Substitutions in a nanobody against a Paenibacillaceae DUF2922 protein

The target was a DUF2922 domain-containing protein from Paenibacillaceae, possibly just one domain of it. The binder was a 118-residue nanobody, with both chains numbered sequentially rather than by an antibody scheme. Every structure and binding effect here was predicted by computer, and none was measured in a laboratory.

Target sequence: MKTLEMIFATSDGGTMRITVSNPKIPIDPAQVTAVMDLVVAKQLFATMSGRIIGKKSARVVDQTATPVSIA

Starting nanobody: QVQLQESGGGLVQPGGSLRLSCIASGRTSGIGYVGWFRQVPGKERTFVSGIFLDNGVTYYVNSVKGRFTISRDRAKNTVYLQMNSLKPEDTAVYYCAAREEYTKRKYWGQGTQVTVSS

A model of the two together, with the target as the first chain:
Amino acid sequence: MKTLEMIFATSDGGTMRITVSNPKIPIDPAQVTAVMDLVVAKQLFATMSGRIIGKKSARVVDQTATPVSIA
Amino acid sequence: QVQLQESGGGLVQPGGSLRLSCIASGRTSGIGYVGWFRQVPGKERTFVSGIFLDNGVTYYVNSVKGRFTISRDRAKNTVYLQMNSLKPEDTAVYYCAAREEYTKRKYWGQGTQVTVSS
């Protein structure tokens, strides 16, 4: 399962993470940047750690789970 | 266990410059971020600029971009805010704040007044 994580800095020095499950692959860096810029410009999310003050990073996390047999 | 002291405020004419200092003392080794905030009486404190101390990345509110510069001197445990091309709208009490990276504990200075008036 792939998840796009967009990470923003907040005014008190924390972070806010916004995730998209099953993003369209391949990831278009320009589209990710544009969405992140919109989030910053619109102040769409207020947090208890303050306002979003800018973009920090973005990544795709790909996770798998392998069962372990137990008796 | 961290104390912050602001200095460098004062009265200045429009177009003038000031440099604010935020000196940290006490157990400062865990501080990962320093931010500047300002407050006008009757309104809430608002973000001006911040710096992450691990990688030097800086952020600014749009209204101060190109006029204000945040910087640091690690040897002196001091963060600066260079304020150029000051406007009457910049008049406020300026506070520095610090955040510990792992505990997320936050500390505030007592503030320094900046007044921009002709």
């Amino acid at each position: 399962m792939k998840t796009l994580e967009m990470i923003f800095a907040t005014s008190d020095g924390g972070t806010m993470r916004i995730t998209v499950s099953n993003p369209k692959i391949p990831i278009d860096p320009a589209q990710v940047t544009a969405v992140m810029d919109l989030v910053v410009a619109k102040q769409l999310f207020a947090t208890m750690s303050g306002r979003i003050i800018g973009k920090k990073s973005a990544r795709v996390v790909d996770q798998t789970a392998t069962p372990v047999s137990i008796a | 266990q961290v104390q912050l002291q602001e200095s460098g405020g004062g009265l200045v004419q429009p177009g003038g410059s000031l440099r604010l200092s935020c000196i940290a003392s006490g157990r400062t080794s865990g501080i990962g971020y320093v931010g500047w905030f300002r407050q006008v009486p009757g309104k809430e404190r608002t973000f001006v600029s911040g710096i992450f101390l691990d990688n030097g990345v800086t952020y600014y509110v749009n209204s101060v971009k190109g006029r204000f510069t945040i910087s640091r001197d690690r040897a002196k445990n001091t963060v600066y805010l260079q304020m150029n091309s000051l406007k009457p709208e910049d008049t406020a009490v300026y506070y520095c704040a610090a955040r510990e990276e792992y505990t997320k504990r936050k500390y505030w200075g007592q503030g320094t007044q900046v007044t921009v008036s002709s």

The site comprised two stretches of the target, Ala9 to Thr15 and Ile53 to Ser57, along with Ser49. It was mostly strand, with Ser11, Asp12 and Ser49 in loops. Three glycines offered backbone rather than side chains, Ala9 and Ile53 supplied nonpolar surface, and Asp12, Lys55 and Lys56 carried charges. Each variant was compared with the parent sequence, meaning the best design up to that point.

Variant 1. Phe52Met/Arg99Gly greatly underperformed the starting design in silico. Phe52, in CDR2, had rested on target Ala9 and Gly13, while Arg99, in CDR3, had formed a salt bridge with target Asp12. Without that ring and that charge, the nanobody could not be placed reliably. Either loss could have been responsible.

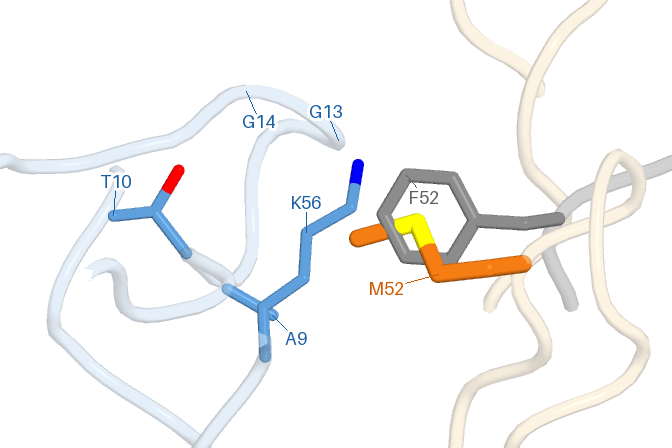
Phe52Met near target Ala9, Gly13 and Gly14, with the old side chain gray, the new one orange and target residues blue. Throughout, dashed lines are the polar contacts of just the one model drawn; the text counts only contacts that most of the models share.

Variant 2. Tyr59Phe was predicted to be very harmful. This CDR2 tyrosine had covered target Ala9, Ile53 and Gly54 and hydrogen-bonded to the backbone of Lys55. Phenylalanine lacks only the hydroxyl, yet no dependable complex emerged, suggesting that the polar group helped position the ring.

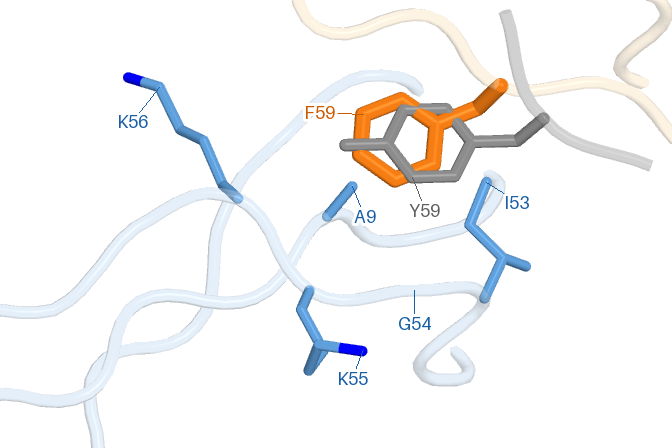
Tyr59Phe beside target Ala9, Ile53 and Lys55.

Variant 3. With Tyr59Phe/Lys106Tyr, predicted affinity fell sharply. Besides removing the same hydroxyl, this took away the salt bridge from CDR3 Lys106 to target Asp12. The binding position was again uncertain, but since Tyr59Phe had done that alone, little could be learned about Tyr106.

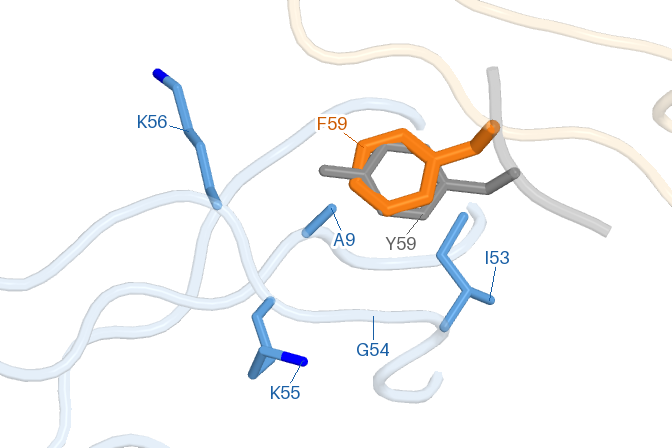
Tyr59Phe with target Ile53, Gly54 and Lys55.

Variant 4. Gly32Asn/Tyr33Gln, both in CDR1, outperformed the parent sequence in silico. Tyr33 had lain across target Ser11 to Gly13, hydrogen-bonding to the Ser11 backbone. Gln33 instead bonded to the backbones of Gly13 and Gly14, a plausible match for a slender amide. Asn32 just grazed target Lys56, where glycine had made no lasting contact. The nanobody shifted, and its Phe52 left Gly13 for Thr15 and Lys56. Neither substitution could claim the gain alone, and both entered the parent sequence.

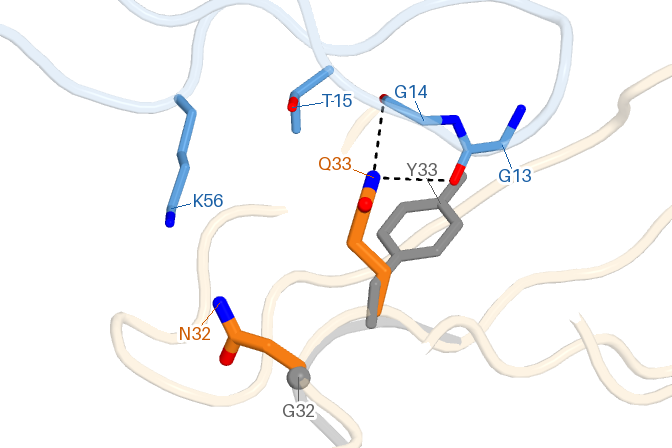
Tyr33Gln and Gly32Asn near target Gly13, Gly14 and Lys56, with the old binder overlaid on the new pose.

Variant 5. Asn32Glu/Phe52Trp was expected to be a much weaker binder. Asn32 had only skimmed target Lys56, whereas Phe52 had sat against Ala9, Thr15 and Lys56. The variant found no convincing placement. Tryptophan may have been too large, although the added acid could also have contributed.

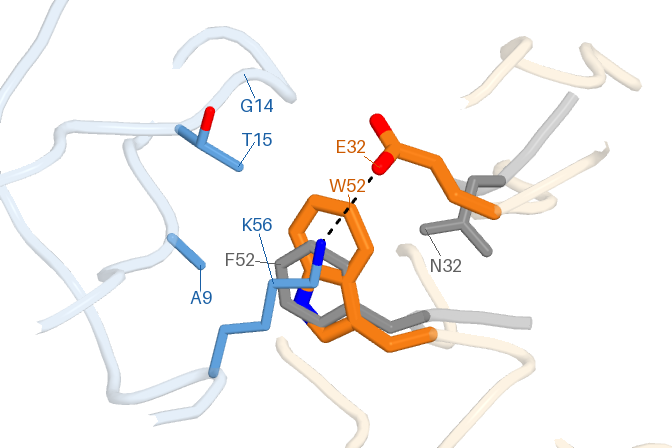
Phe52Trp and Asn32Glu near target Ala9, Thr15 and Lys56.

Variant 6. Gln33Arg/Asn55Glu underperformed badly in silico. Both amides had hydrogen-bonded to target backbone, Gln33 at Gly13 and Gly14, and CDR2 Asn55 at Lys56. Longer, charged side chains may have suited those close contacts poorly, but there was no trustworthy complex to inspect.

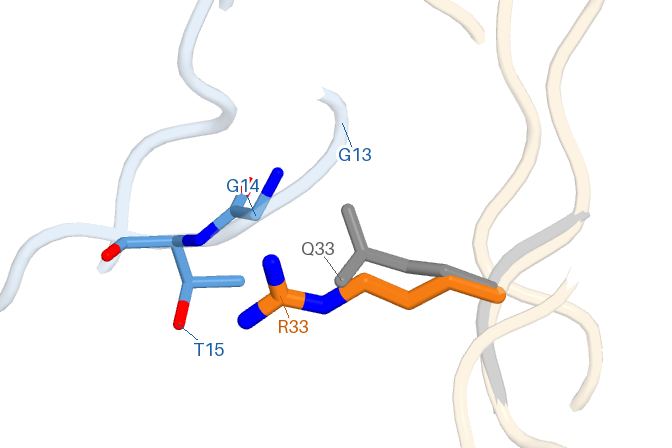
Gln33Arg beside target Gly13 to Thr15, with the variant overlaid on the earlier pose.

Variant 7. Asn55Tyr alone caused a large decrease in predicted affinity. A bulky ring replaced the small amide that had bonded to the backbone of target Lys56, and the docking became uncertain. The size of the side chain probably mattered here.

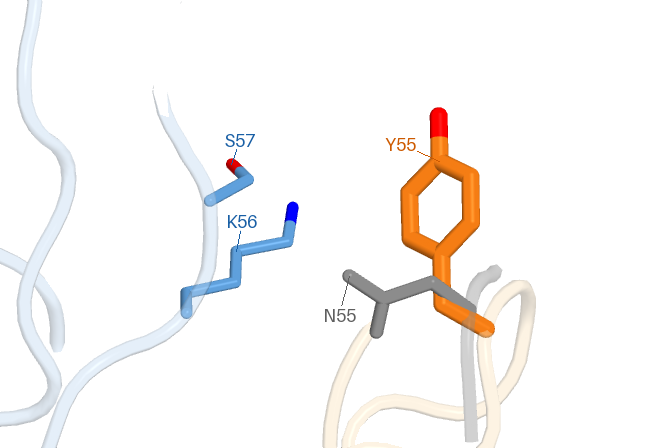
Asn55Tyr near target Lys56 and Ser57, with the variant overlaid on the earlier pose.

Variant 8. Tyr59Gln/Lys106Phe was predicted to be highly harmful. Tyr59 had covered target Ala9 and Ile53, and Lys106 had hydrogen-bonded to the Asp12 backbone. The pair put a polar group by the nonpolar patch and a nonpolar ring by the acid. No reliable arrangement resulted, and the two effects could not be separated.

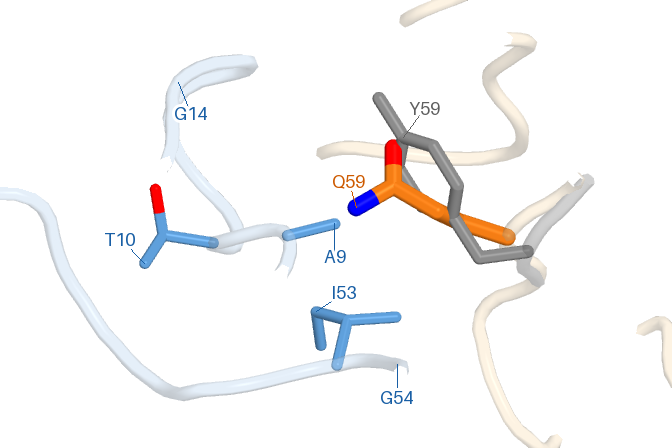
Tyr59Gln near target Ala9 and Ile53, with the variant overlaid on the earlier pose.

Variant 9. Phe52Tyr/Tyr59Met fell far below the parent sequence in silico. Met59 kept the contacts with target Ala9 and Ile53 and added Gly54. Tyr52 kept its old partners and formed hydrogen bonds to the Gly13 and Gly14 backbones, while the binder's Gln33 lost those same bonds. The new hydroxyl may simply have displaced an existing partner, though losing the ring at position 59 could also explain the drop.

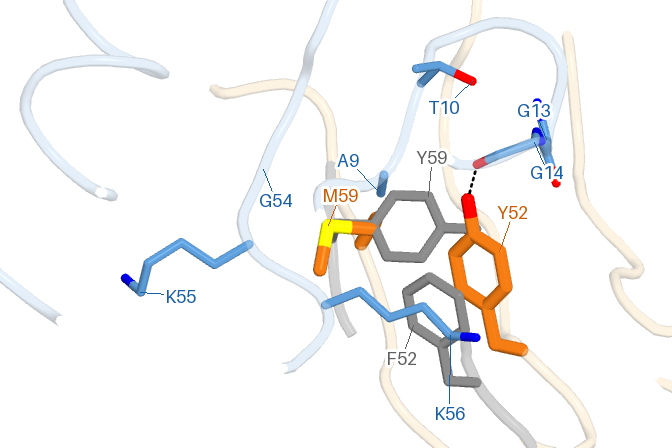
Phe52Tyr and Tyr59Met near target Ala9, Gly13, Gly14 and Lys56.

Variant 10. Predicted affinity decreased with Arg99Asn. Arginine had leaned on target Gly14, whereas asparagine hydrogen-bonded to the Gly13 backbone. The new bond apparently did not make up for losing a long, positive side chain near the acidic Asp12 loop.

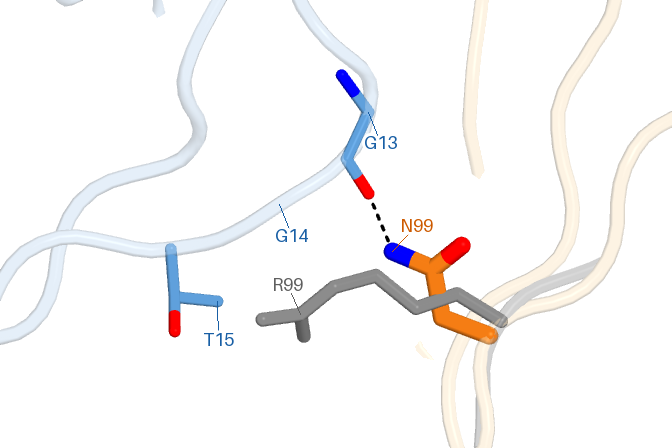
Arg99Asn beside target Gly13 to Thr15.

Variant 11. Phe52Met, now on its own, was expected to bind far more weakly. With the ring gone from target Ala9, Thr15 and Lys56, the model settled on no clear complex. Flexible methionine is nonpolar too, so the flat, rigid shape of phenylalanine probably counted.

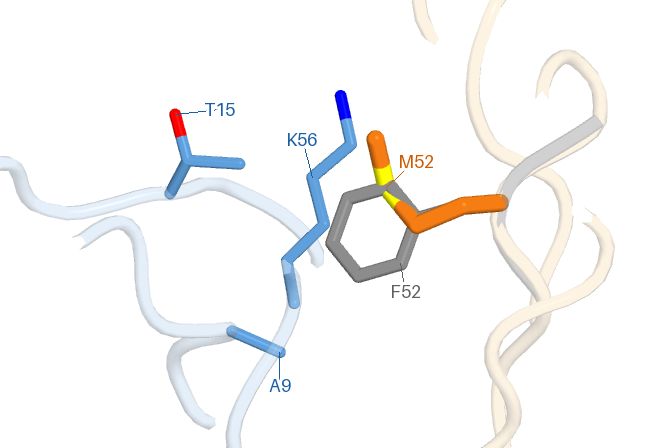
Phe52Met near target Ala9, Thr15 and Lys56, with the variant overlaid on the earlier pose.

Variant 12. Gln33Thr/Lys104Arg underperformed in silico. The shorter Thr33 touched target Gly13 and kept that backbone hydrogen bond, but no longer reached Gly14. Framework Phe37 also lost contact with target Asp12. Position 104, in CDR3, made no persistent contact as either residue, which pointed toward Thr33 without proving it responsible.

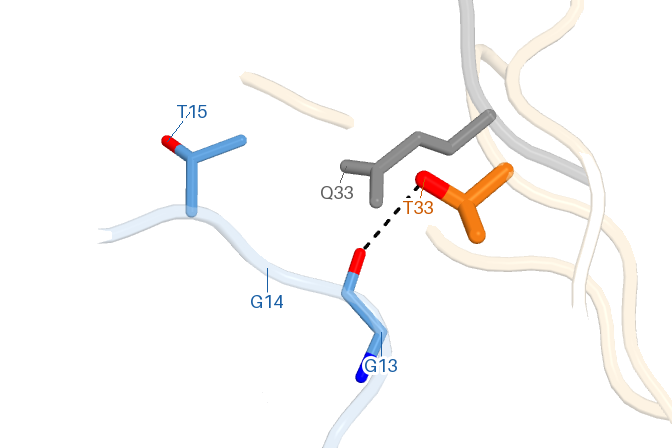
Gln33Thr beside target Gly13 and Gly14.

Variant 13. Asn55Trp was predicted to do substantial harm. The backbone bond to target Lys56 disappeared, and the nanobody docked differently, with the tryptophan against target Phe45. As with tyrosine, a large ring seemed incompatible with the original fit.

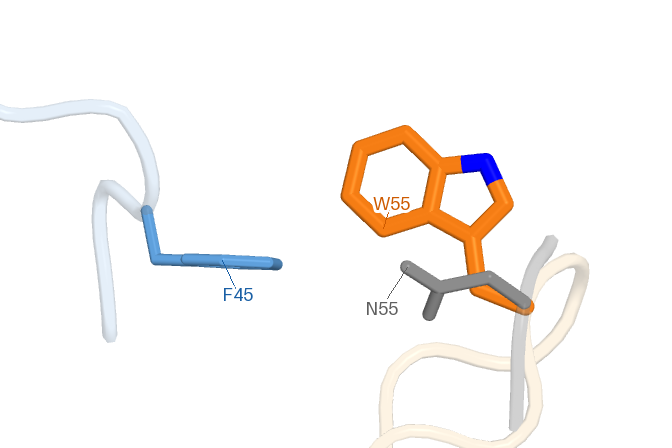
Asn55Trp and target Phe45, with the old binder overlaid on the new pose.

Variant 14. Asn55Asp lowered predicted affinity steeply. Aspartate exchanged the backbone hydrogen bond for a salt bridge with the same target residue, Lys56. It matches asparagine in size but cannot donate a side-chain hydrogen bond, so this position likely needed the amide as well as the compact shape.

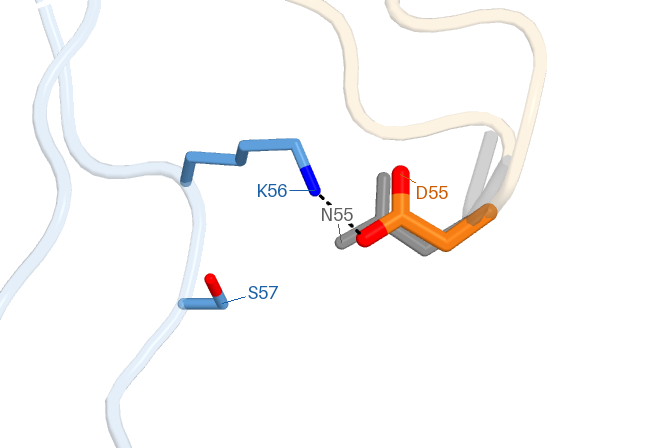
Asn55Asp beside target Lys56 and Ser57.

Variant 15. Gln33His was expected to be a stronger binder. Histidine gave up both backbone hydrogen bonds and simply lay against target Gly13, as a flat ring can where no side chain intervenes. Elsewhere, binder Val57 met target Lys56, and Tyr59 gained contact with target Thr10, including a backbone hydrogen bond. Phe37 lost target Asp12, and Arg99 lost Gly14. The benefit may therefore have come from a better seating of CDR2. His33 joined the parent sequence.

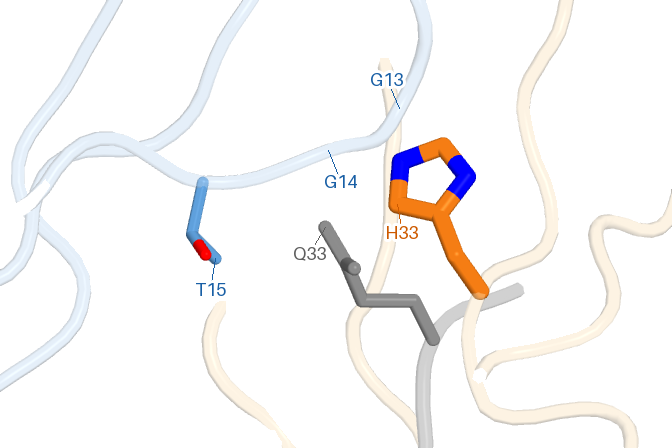
Gln33His beside target Gly13 to Thr15.

Variant 16. Asp54Ser/Lys106Arg was predicted to be harmful. Asp54, in CDR2, had formed a salt bridge with target Lys56, which serine hardly reached. Arg106 preserved lysine's salt bridge and backbone bond to target Asp12 and added packing there. The missing acid was thus the likelier cause, although it was not tested alone.

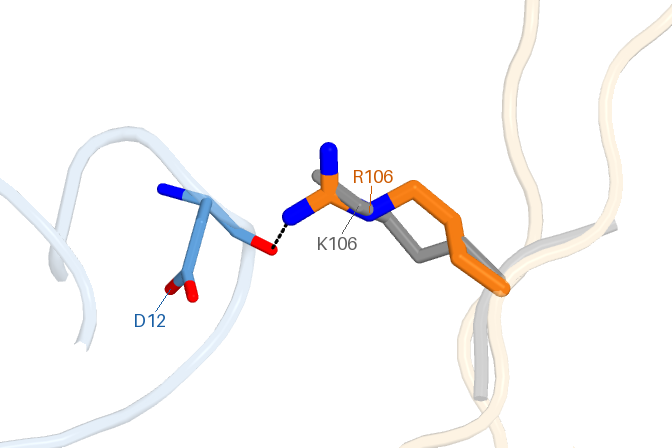
Lys106Arg beside target Asp12.

Variant 17. Asn32Asp/His33Glu strongly underperformed in silico. Asp32 lost even the faint contact with target Lys56, and Glu33 only brushed Gly13. The binder's Val57 and Tyr59 also lost the contacts that had arrived with histidine. Two new acids may have been unwelcome on a face approaching target Asp12.

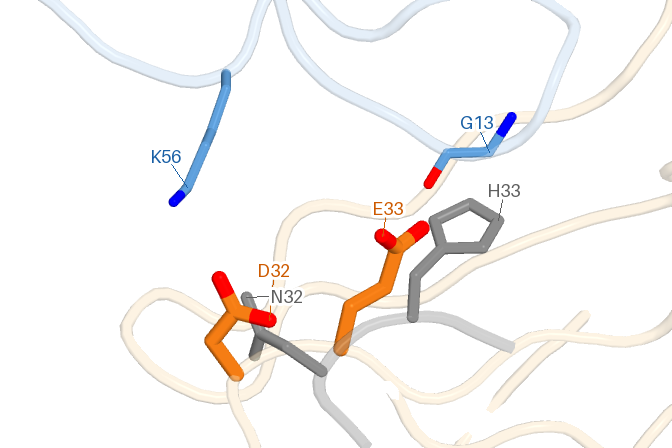
His33Glu and Asn32Asp near target Gly13 and Lys56.

Variant 18. Val57Asp/Tyr59Phe decreased predicted affinity. In CDR2, Asp57 turned valine's packing on target Lys56 into a salt bridge, but binder Asp54 lost its own bridge to that lysine. Phe59 kept target Ala9 and Ile53 and spread toward Gly54 through Lys56, losing the Thr10 hydrogen bond. Binder Lys106 also lost its backbone bond to Asp12. The new interactions seemed to replace old ones rather than add to them.

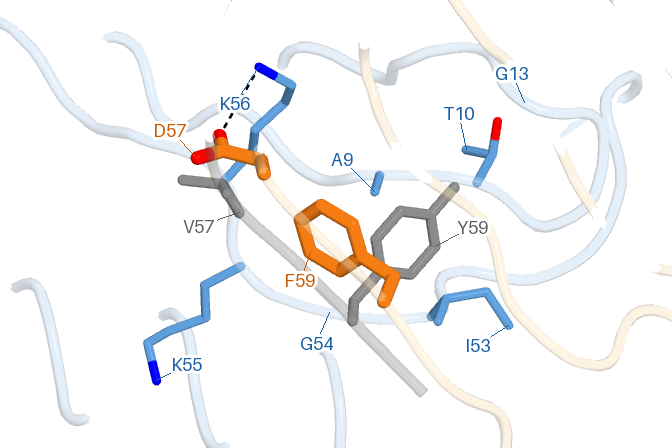
Tyr59Phe and Val57Asp near target Ala9, Thr10, Ile53 and Lys56.

The best design overall was variant 15, which differed from the start by Gly32Asn/Tyr33His. It far outperformed the starting nanobody in silico, though its interface was modelled with only moderate confidence.

Final nanobody: QVQLQESGGGLVQPGGSLRLSCIASGRTSGINHVGWFRQVPGKERTFVSGIFLDNGVTYYVNSVKGRFTISRDRAKNTVYLQMNSLKPEDTAVYYCAAREEYTKRKYWGQGTQVTVSS

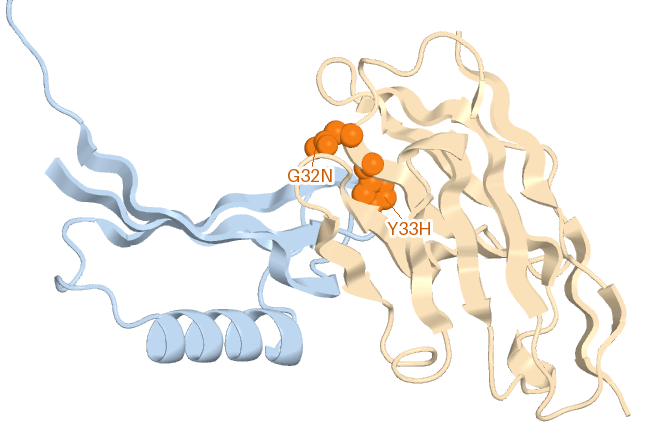
The whole final complex, with the target pale blue, the binder pale orange and side chains that differ from the start as orange spheres.

For this target, the predictions favored an interface centred on CDR2. Phe52 lay across target Ala9, Thr15 and Lys56, while Tyr59 covered Ala9 and Ile53 and bonded to the Thr10 backbone. Target Lys56 was best met in three ways at once: by an acid at binder position 54, a small amide at 55 and nonpolar valine at 57. Framework Phe47 and Val61 added cover for target Ile53. At the other stretch, the predictions favored a compact ring, His33, against target Gly13, with Arg99 alongside and a positive residue at 106 for target Asp12.

They argued against methionine at binder position 52, removing the hydroxyl at 59, shortening Arg99 and putting rings or acids at 55. Acids at 32, 33 and 57 and other rings at 52 also fared poorly, though only in paired substitutions. A new salt bridge or hydrogen bond was no assurance of higher predicted affinity when it came at the cost of an existing contact.